Q: The target is the bacterial bifunctional deaminase-reductase C-terminal domain-containing protein from Actinomycetes.

Target sequence: MLAQLGQSIDGFIASRTGDAEYVTGDADREHLHRLRALVDAVVVGAATVAADDARLTVRAVPGDNPVRVVLDPRGVLPQDTATLTDGAAATLWVVGPEVEVPDGLADHVEVVRWEDDGPMAPHQVLDLLAARGLTRVLVEGGGRLVSAFVEAGAVDRLFLTTAPVLIGDGVPGLRVGGTDRLADALRPAARRWVLGEDVVTEFVLRDGAPEGGATGRGVTSRPPLRSVGHVPAEDEQVHVVDPDPQGA

Starting nanobody, numbered sequentially along the chain: QVQLQESGGGLVQAGGSLRLSCTTSGFTVSVMNNSWFRQAPGEEREFVGAIRAVGGRTDYADSVKGRFTISRDNAKNTFYLQMNSLKTEDTAVYYCAAGYRKNVRYPSAYLYWGQGTQVTVSS

Co-folded model of the target and the binder:
Amino acid sequence: MLAQLGQSIDGFIASRTGDAEYVTGDADREHLHRLRALVDAVVVGAATVAADDARLTVRAVPGDNPVRVVLDPRGVLPQDTATLTDGAAATLWVVGPEVEVPDGLADHVEVVRWEDDGPMAPHQVLDLLAARGLTRVLVEGGGRLVSAFVEAGAVDRLFLTTAPVLIGDGVPGLRVGGTDRLADALRPAARRWVLGEDVVTEFVLRDGAPEGGATGRGVTSRPPLRSVGHVPAEDEQVHVVDPDPQGA
Amino acid sequence: QVQLQESGGGLVQAGGSLRLSCTTSGFTVSVMNNSWFRQAPGEEREFVGAIRAVGGRTDYADSVKGRFTISRDNAKNTFYLQMNSLKTEDTAVYYCAAGYRKNVRYPSAYLYWGQGTQVTVSS
Repeated sequence: MLAQLGQSIDGFIASRTGDAEYVTGDADREHLHRLRALVDAVVVGAATVAADDARLTVRAVPGDNPVRVVLDPRGVLPQDTATLTDGAAATLWVVGPEVEVPDGLADHVEVVRWEDDGPMAPHQVLDLLAARGLTRVLVEGGGRLVSAFVEAGAVDRLFLTTAPVLIGDGVPGLRVGGTDRLADALRPAARRWVLGEDVVTEFVLRDGAPEGGATGRGVTSRPPLRSVGHVPAEDEQVHVVDPDPQGA
Repeated sequence: QVQLQESGGGLVQAGGSLRLSCTTSGFTVSVMNNSWFRQAPGEEREFVGAIRAVGGRTDYADSVKGRFTISRDNAKNTFYLQMNSLKTEDTAVYYCAAGYRKNVRYPSAYLYWGQGTQVTVSS
């Protein structure tokens, strides 16, 4: 299970007004599209899709599109978004139990109704996908969704791209549970490389870091094939997955 | 509950034609890759062909190229295998399958399978 997030070096994905344009550069976009090409499914919050009309397809590199999974517990996804209209890849539109779904949806769209009155918790989302044979999963999107999956212990590898931008205040990027003491902070094995003006850090959250892995993989990235080695054991958090209300 | 049911199997003379149908329920046929496999007695399941979820791109085993055609009717939630110029070597149990995974030629790409329908090609 993979996660990806691009943010400013001071930890934001957008300004106070929600402006997210051009946080990370073209090399990071190519890296993201390579991740999409490697997985069965990509997961995003409906609020993020509503804000930037993300297509979630593979366009910057060769590769086939993943299944697009839009988590929409409150039914906020506009019906004219690319994910519901473009016919470019299969879309699983996951809605809460009381959400009204329009008739006449495009052929590439399947509505999946969440049967539980509870939240779309990260492990339950992954179970729903695994039951459909979708076992290689990328979580994209706003800092809130990525943070929820990391905190739940659901992520094997996290790709965090930091841009040389100081936003100062705005929409938060990655935010995991805090500690009172730095000795208790997570220190996962990590590798770093340059993507144009940006730096990507690959965290191994469920496995030991492979040694000597400098590859110039800023253009192409693959998840490590190892079993889990560094999973935070104390932060088992059954977490409510909310769509990022501020967009990405 | 996802279900797939084959129909249209039977006995046909060599050189003849037969059309198999796979009626599906519990999912939208156009959001999954749909395929046909076959298995002769004592052999492993063999890929016959697939139609991809989006764009309708088809892929066929070399042994059936130009003779077999896969199609899909989204309104009926059904996909088909049109088999022409049948040979005795085409005798097998034919299975329809559906799944989301990209590697459409492999049985592991498919989570859902029909029960199979017998096709017998006589000389």

A: Every structure and binding effect here is a computer prediction, not a measurement.

Q: In which direction does the nanobody mutation V54G shift affinity for the target?

A: Upward; predicted affinity rises sharply. In CDR2, Val54 rests against the target's Ala88 and Ala89, whereas glycine only grazes target Gly87 and His108. The binder's Gly55 gains a backbone-to-backbone hydrogen bond with Gly87, and its Arg101 gains a salt bridge with target Asp40. Removing the side chain probably lets the loop settle closer. This variant becomes the template.

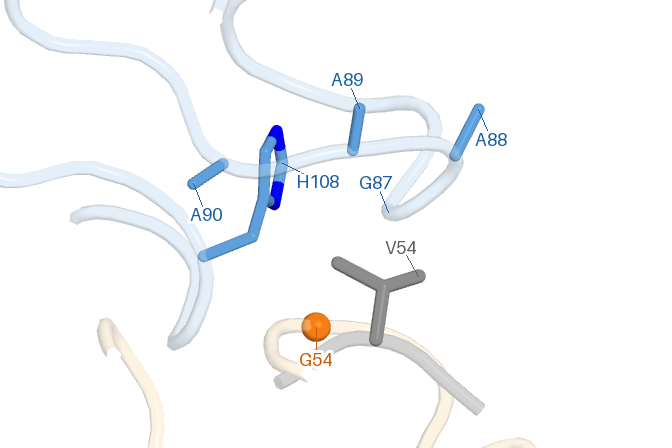
V54G beside target Gly87, Ala88, Ala89 and His108, with the old side chain gray, the new residue orange and the target blue. Here and below, any dashes link polar atoms that lie close in one sampled model; the description keeps to bonds found in a majority of the models.

Q: If V31G/R52Y/G54F were the only difference from the template, would binding remain the same?

A: No, it is predicted to decrease greatly. In the template, CDR1's Val31 lies against target His108 and Glu110, and CDR2's Arg52 forms a salt bridge with target Asp64. The variant has no reliable bound structure. Losing those side chains or crowding position 54 could each contribute.

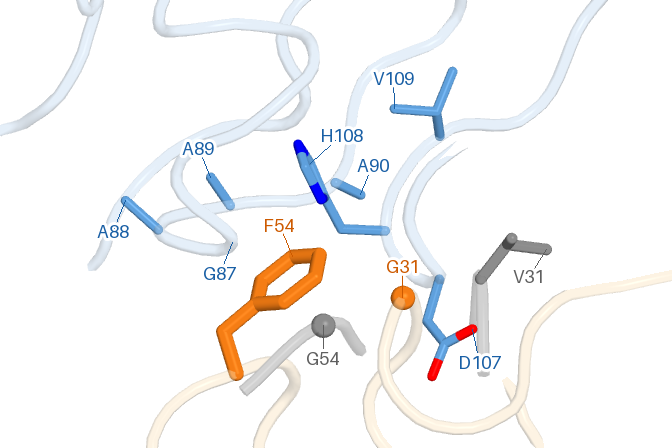
G54F and V31G near target Gly87 to Ala90 and Asp107 to Val109.

Q: Is R52S likely to make the binder stickier?

A: No, it is expected to be less sticky. Serine, short and neutral, loses the salt bridge to target Asp64 and finds no lasting contact in its place, which suggests that the charge pair matters.

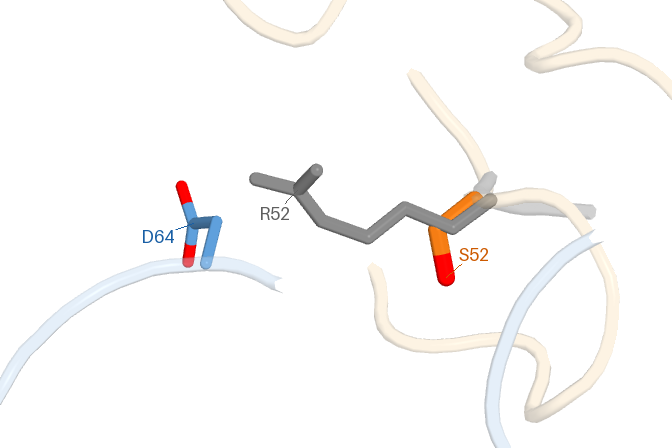
R52S beside target Asp64.

Q: Can the R101N/N103G/L111F variant out-bind the template?

A: No, it falls far short in the prediction. In the template's CDR3, Arg101 pairs with target Asp40 and touches Gly133, Leu111 leans on target Arg132, and Asn103 has no stable partner. Asparagine at 101 cannot keep the salt bridge, but the variant cannot be placed with confidence, and no single mutation can be blamed.

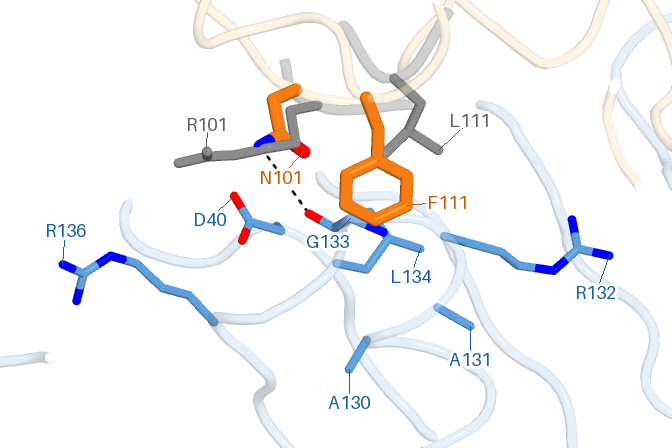
R101N and L111F with target Asp40, Arg132, Gly133 and Arg136.

Q: Which way does affinity move with R52K/K102L/L111V?

A: Steeply downward, as modelled, with no dependable pose. CDR3's Lys102 normally hydrogen-bonds to the target backbone at Arg36, Ala37, Val39 and Asp64, which leucine's hydrocarbon side chain cannot do. That is a plausible cause, though the binder's contacts from Arg52 to target Asp64 and from Leu111 to target Arg132 may also suffer.

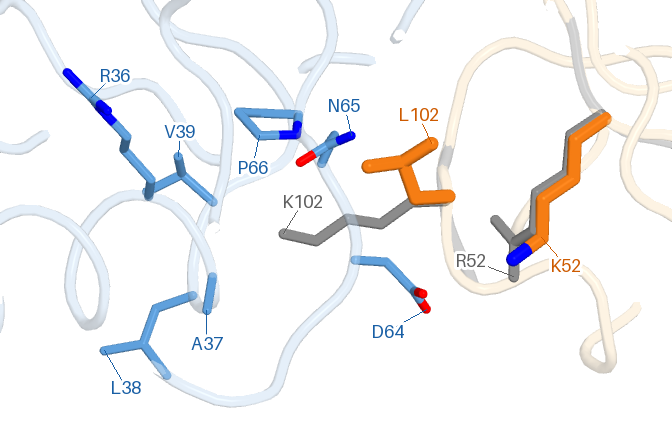
K102L and R52K laid onto the template's pose, near target Arg36 to Val39 and Asp64.

Q: With V31L, would the binder hold the target more firmly?

A: No, much less firmly, by prediction. Val31 sits against target His108 and Glu110. Leucine is also hydrophobic but reaches farther and branches differently, so it may fit less comfortably. No trustworthy structure emerges to confirm that.

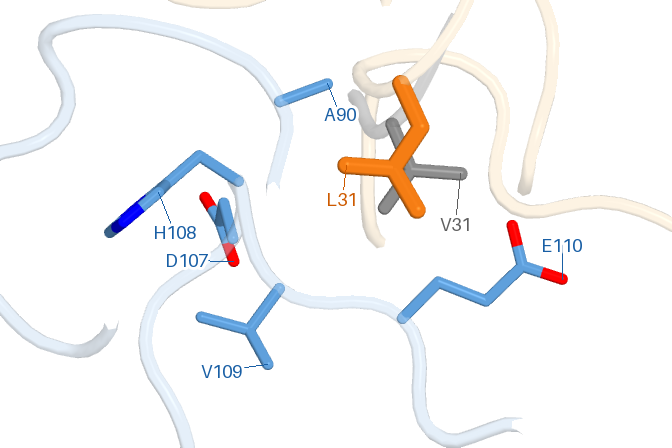
V31L beside target His108, Val109 and Glu110.

Q: In which direction does R101Y shift affinity?

A: Downward; computed affinity drops heavily, and the binding geometry becomes uncertain. Tyrosine removes a positive charge near target Arg136, but also the salt bridge to target Asp40. That attraction seems to outweigh the repulsion, although the ring's shape could matter too.

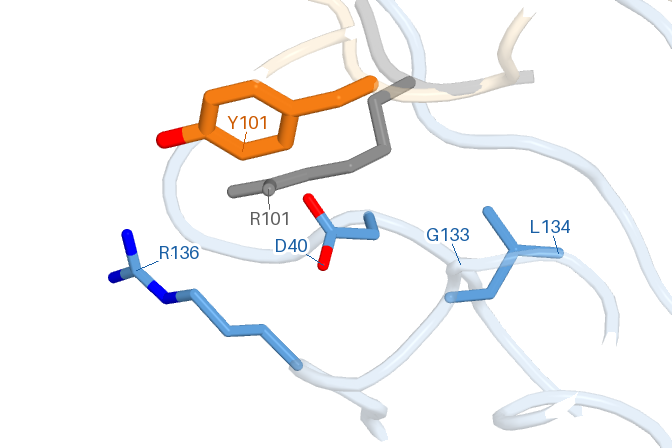
R101Y among target Asp40, Gly133, Leu134 and Arg136.

Q: If only R52H/L111F separated a variant from the template, would binding stay the same?

A: No, a large decrease is predicted, with no convincing bound arrangement. Histidine is shorter than arginine and mostly neutral, so it probably pairs poorly with target Asp64. Phenylalanine adds bulk where Leu111 meets target Arg132, but its own effect is not isolated.

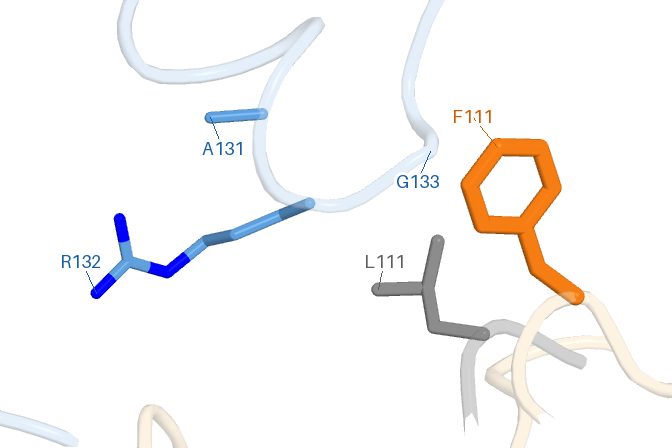
L111F beside target Ala131, Arg132 and Gly133.

Q: Is V31L/N103D likely to make the binder stickier?

A: No, it is predicted to be less sticky, so the template still carries only V54G. Leu31 touches target His108 and Glu110, as valine does, plus Val109, so these contacts do not explain the loss. Asp103 forms a salt bridge with target Arg136 that asparagine lacked. Since the drop is smaller than with V31L alone, N103D appears to compensate in part.

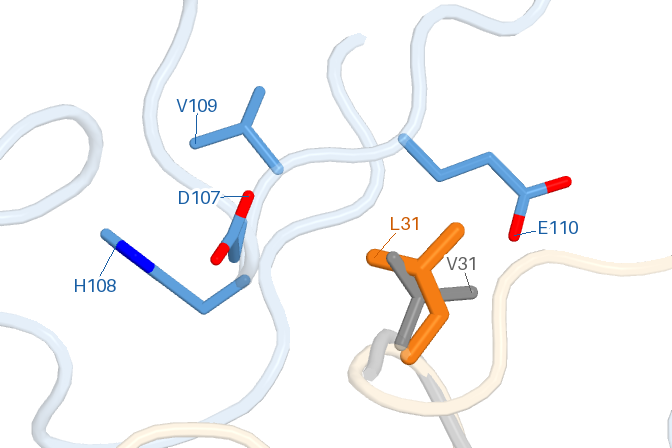
V31L with target Asp107 to Glu110.

Q: Can V31N/N103D/L111P out-bind the template?

A: No, it is computed to fall well short, and its position on the target is unresolved. Asparagine makes the contact with target His108 and Glu110 polar, while proline may distort CDR3 where leucine met target Arg132. Any help from the binder's Asp103 is insufficient.

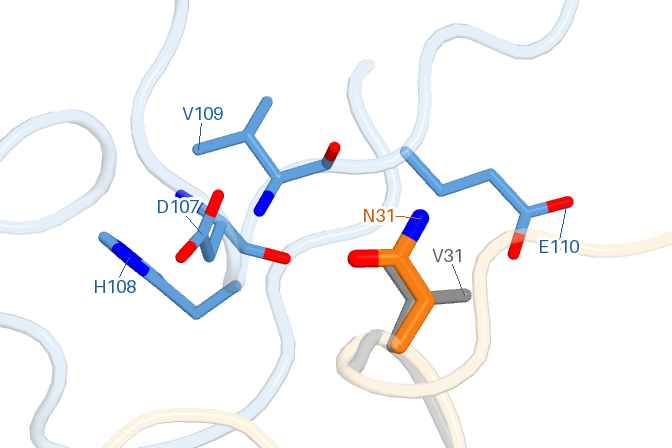
V31N laid onto the template's pose, beside target Asp107 to Glu110.

Q: Which way does affinity move with S30N/R57K?

A: Upward, according to the prediction. In CDR1, Ser30 hydrogen-bonds to the backbone of target Asp107. Asn30 also bonds to and rests on that residue, and the binder's Thr28 now settles against it. In CDR2, Lys57 preserves arginine's salt bridge to target Asp64. A closer fit around Asp107 may explain the gain, though neither mutation is tested alone. Both join the template.

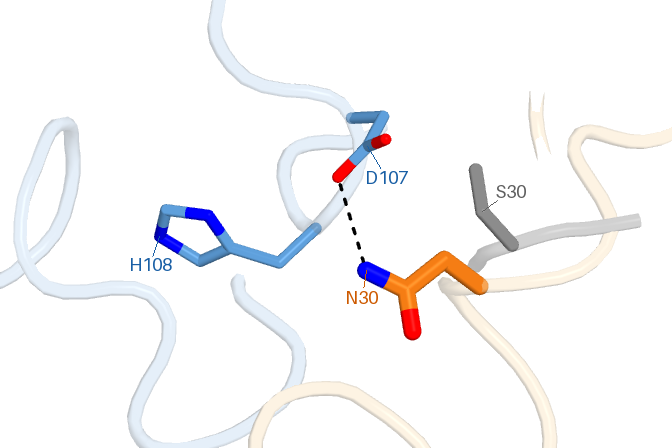
S30N beside target Asp107 and His108.

Q: With G54P/K102Y, would the binder hold on more firmly?

A: No, its modelled grip is far weaker, with no clear pose. Gly54 brushes target Gly87, Ala89 and His108, and proline may forbid the backbone shape it takes there. Tyrosine is unlikely to reproduce the hydrogen bonds from the binder's Lys102 to the target backbone. Either mutation could be responsible.

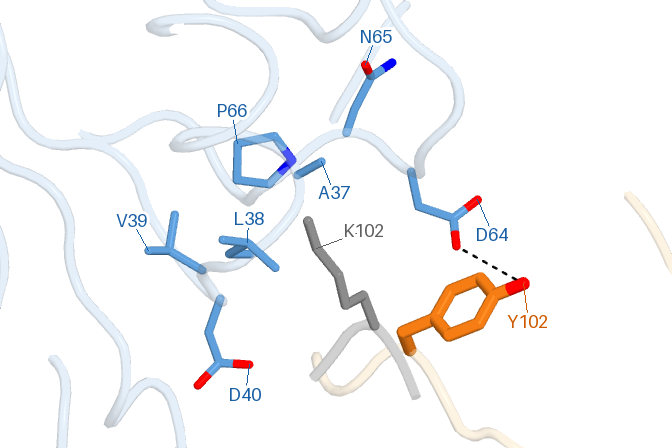
K102Y near target Ala37 to Asp40 and Asp64 to Pro66.

Q: In which direction does G55R/Y100F/N103Y shift affinity?

A: Downward; a large drop is expected. CDR3's Tyr100 nestles against target Val67, Arg132 and Leu134 and hydrogen-bonds to Glu110, and phenylalanine lacks the hydroxyl for that bond. Arginine at 55 may disturb the backbone bond to target Gly87, while tyrosine at 103 enlarges a residue that only skims target Arg136. Without a credible structure, these remain possibilities.

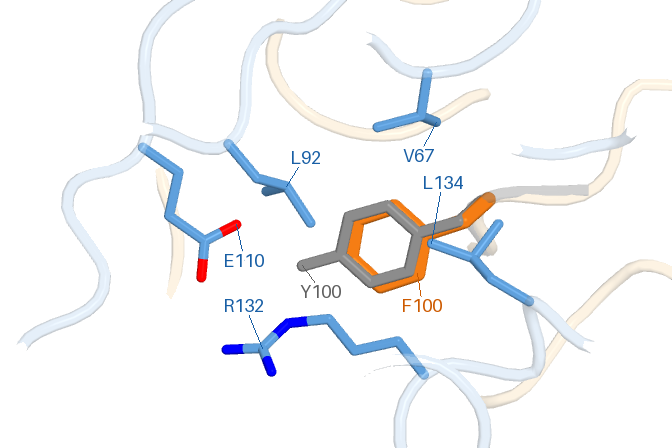
Y100F laid onto the template's pose, among target Val67, Leu92, Glu110, Arg132 and Leu134.

Q: If T28R/K57L/N103E were the only difference from the template, would binding remain the same?

A: No, it is predicted to increase. Where Thr28 simply touches target Asp107, Arg28 adds a salt bridge to it and hydrogen bonds to the target backbone at Leu105, Ala106 and Val109. Glu103 pairs with target Arg136, despite lying near the like-charged Asp40. Leu57 gives up the salt bridge to target Asp64 and has no steady partner. The new bonds plausibly outweigh that loss, and all three mutations are kept.

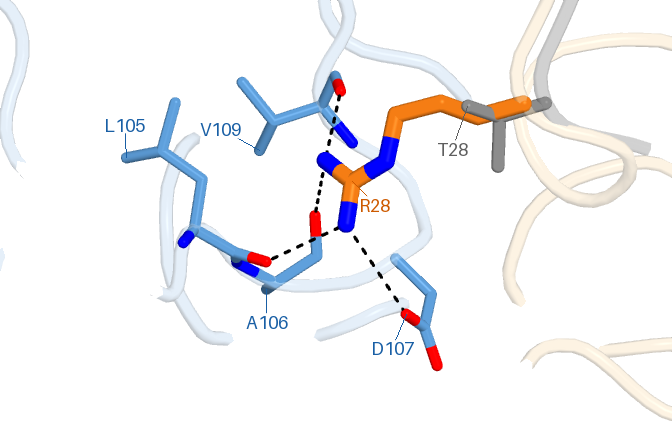
T28R beside target Leu105, Ala106, Asp107 and Val109.

Q: Which variant ranks highest overall?

A: The one carrying T28R/S30N/V54G/K57L/N103E, which has a confidently modelled interface and is predicted to bind far better than the start.

Its sequence: QVQLQESGGGLVQAGGSLRLSCTTSGFRVNVMNNSWFRQAPGEEREFVGAIRAGGGLTDYADSVKGRFTISRDNAKNTFYLQMNSLKTEDTAVYYCAAGYRKEVRYPSAYLYWGQGTQVTVSS

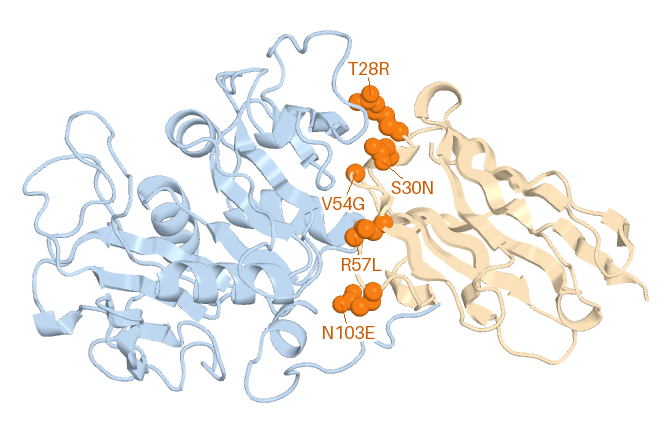
The whole final complex, target pale blue and binder pale orange, with side chains that differ from the start as orange spheres.

Q: What does this target want from a binder?

A: In CDR3, the predictions favor Tyr100 for packing and a hydrogen bond, Arg101 facing target Asp40, Lys102 bonding to the target backbone, an acidic residue at 103 facing target Arg136, and Leu111 against target Arg132. In CDR2, they favor Arg52 opposite target Asp64 and glycines at 54 and 55 beside target Gly87, while position 57 can do without its charge. Around target Asp107 they favor hydrogen-bonding side chains, namely the binder's Arg28, Asn30 and framework Asn74, with a compact valine nearby at 31.

They disfavor valine at 54, leucine at 31 and losing the arginine at 52 or 101, each shown by a single mutation. Replacing the binder's Gly55, Tyr100, Lys102 or Leu111 also looks risky, though that evidence comes only from combined mutations.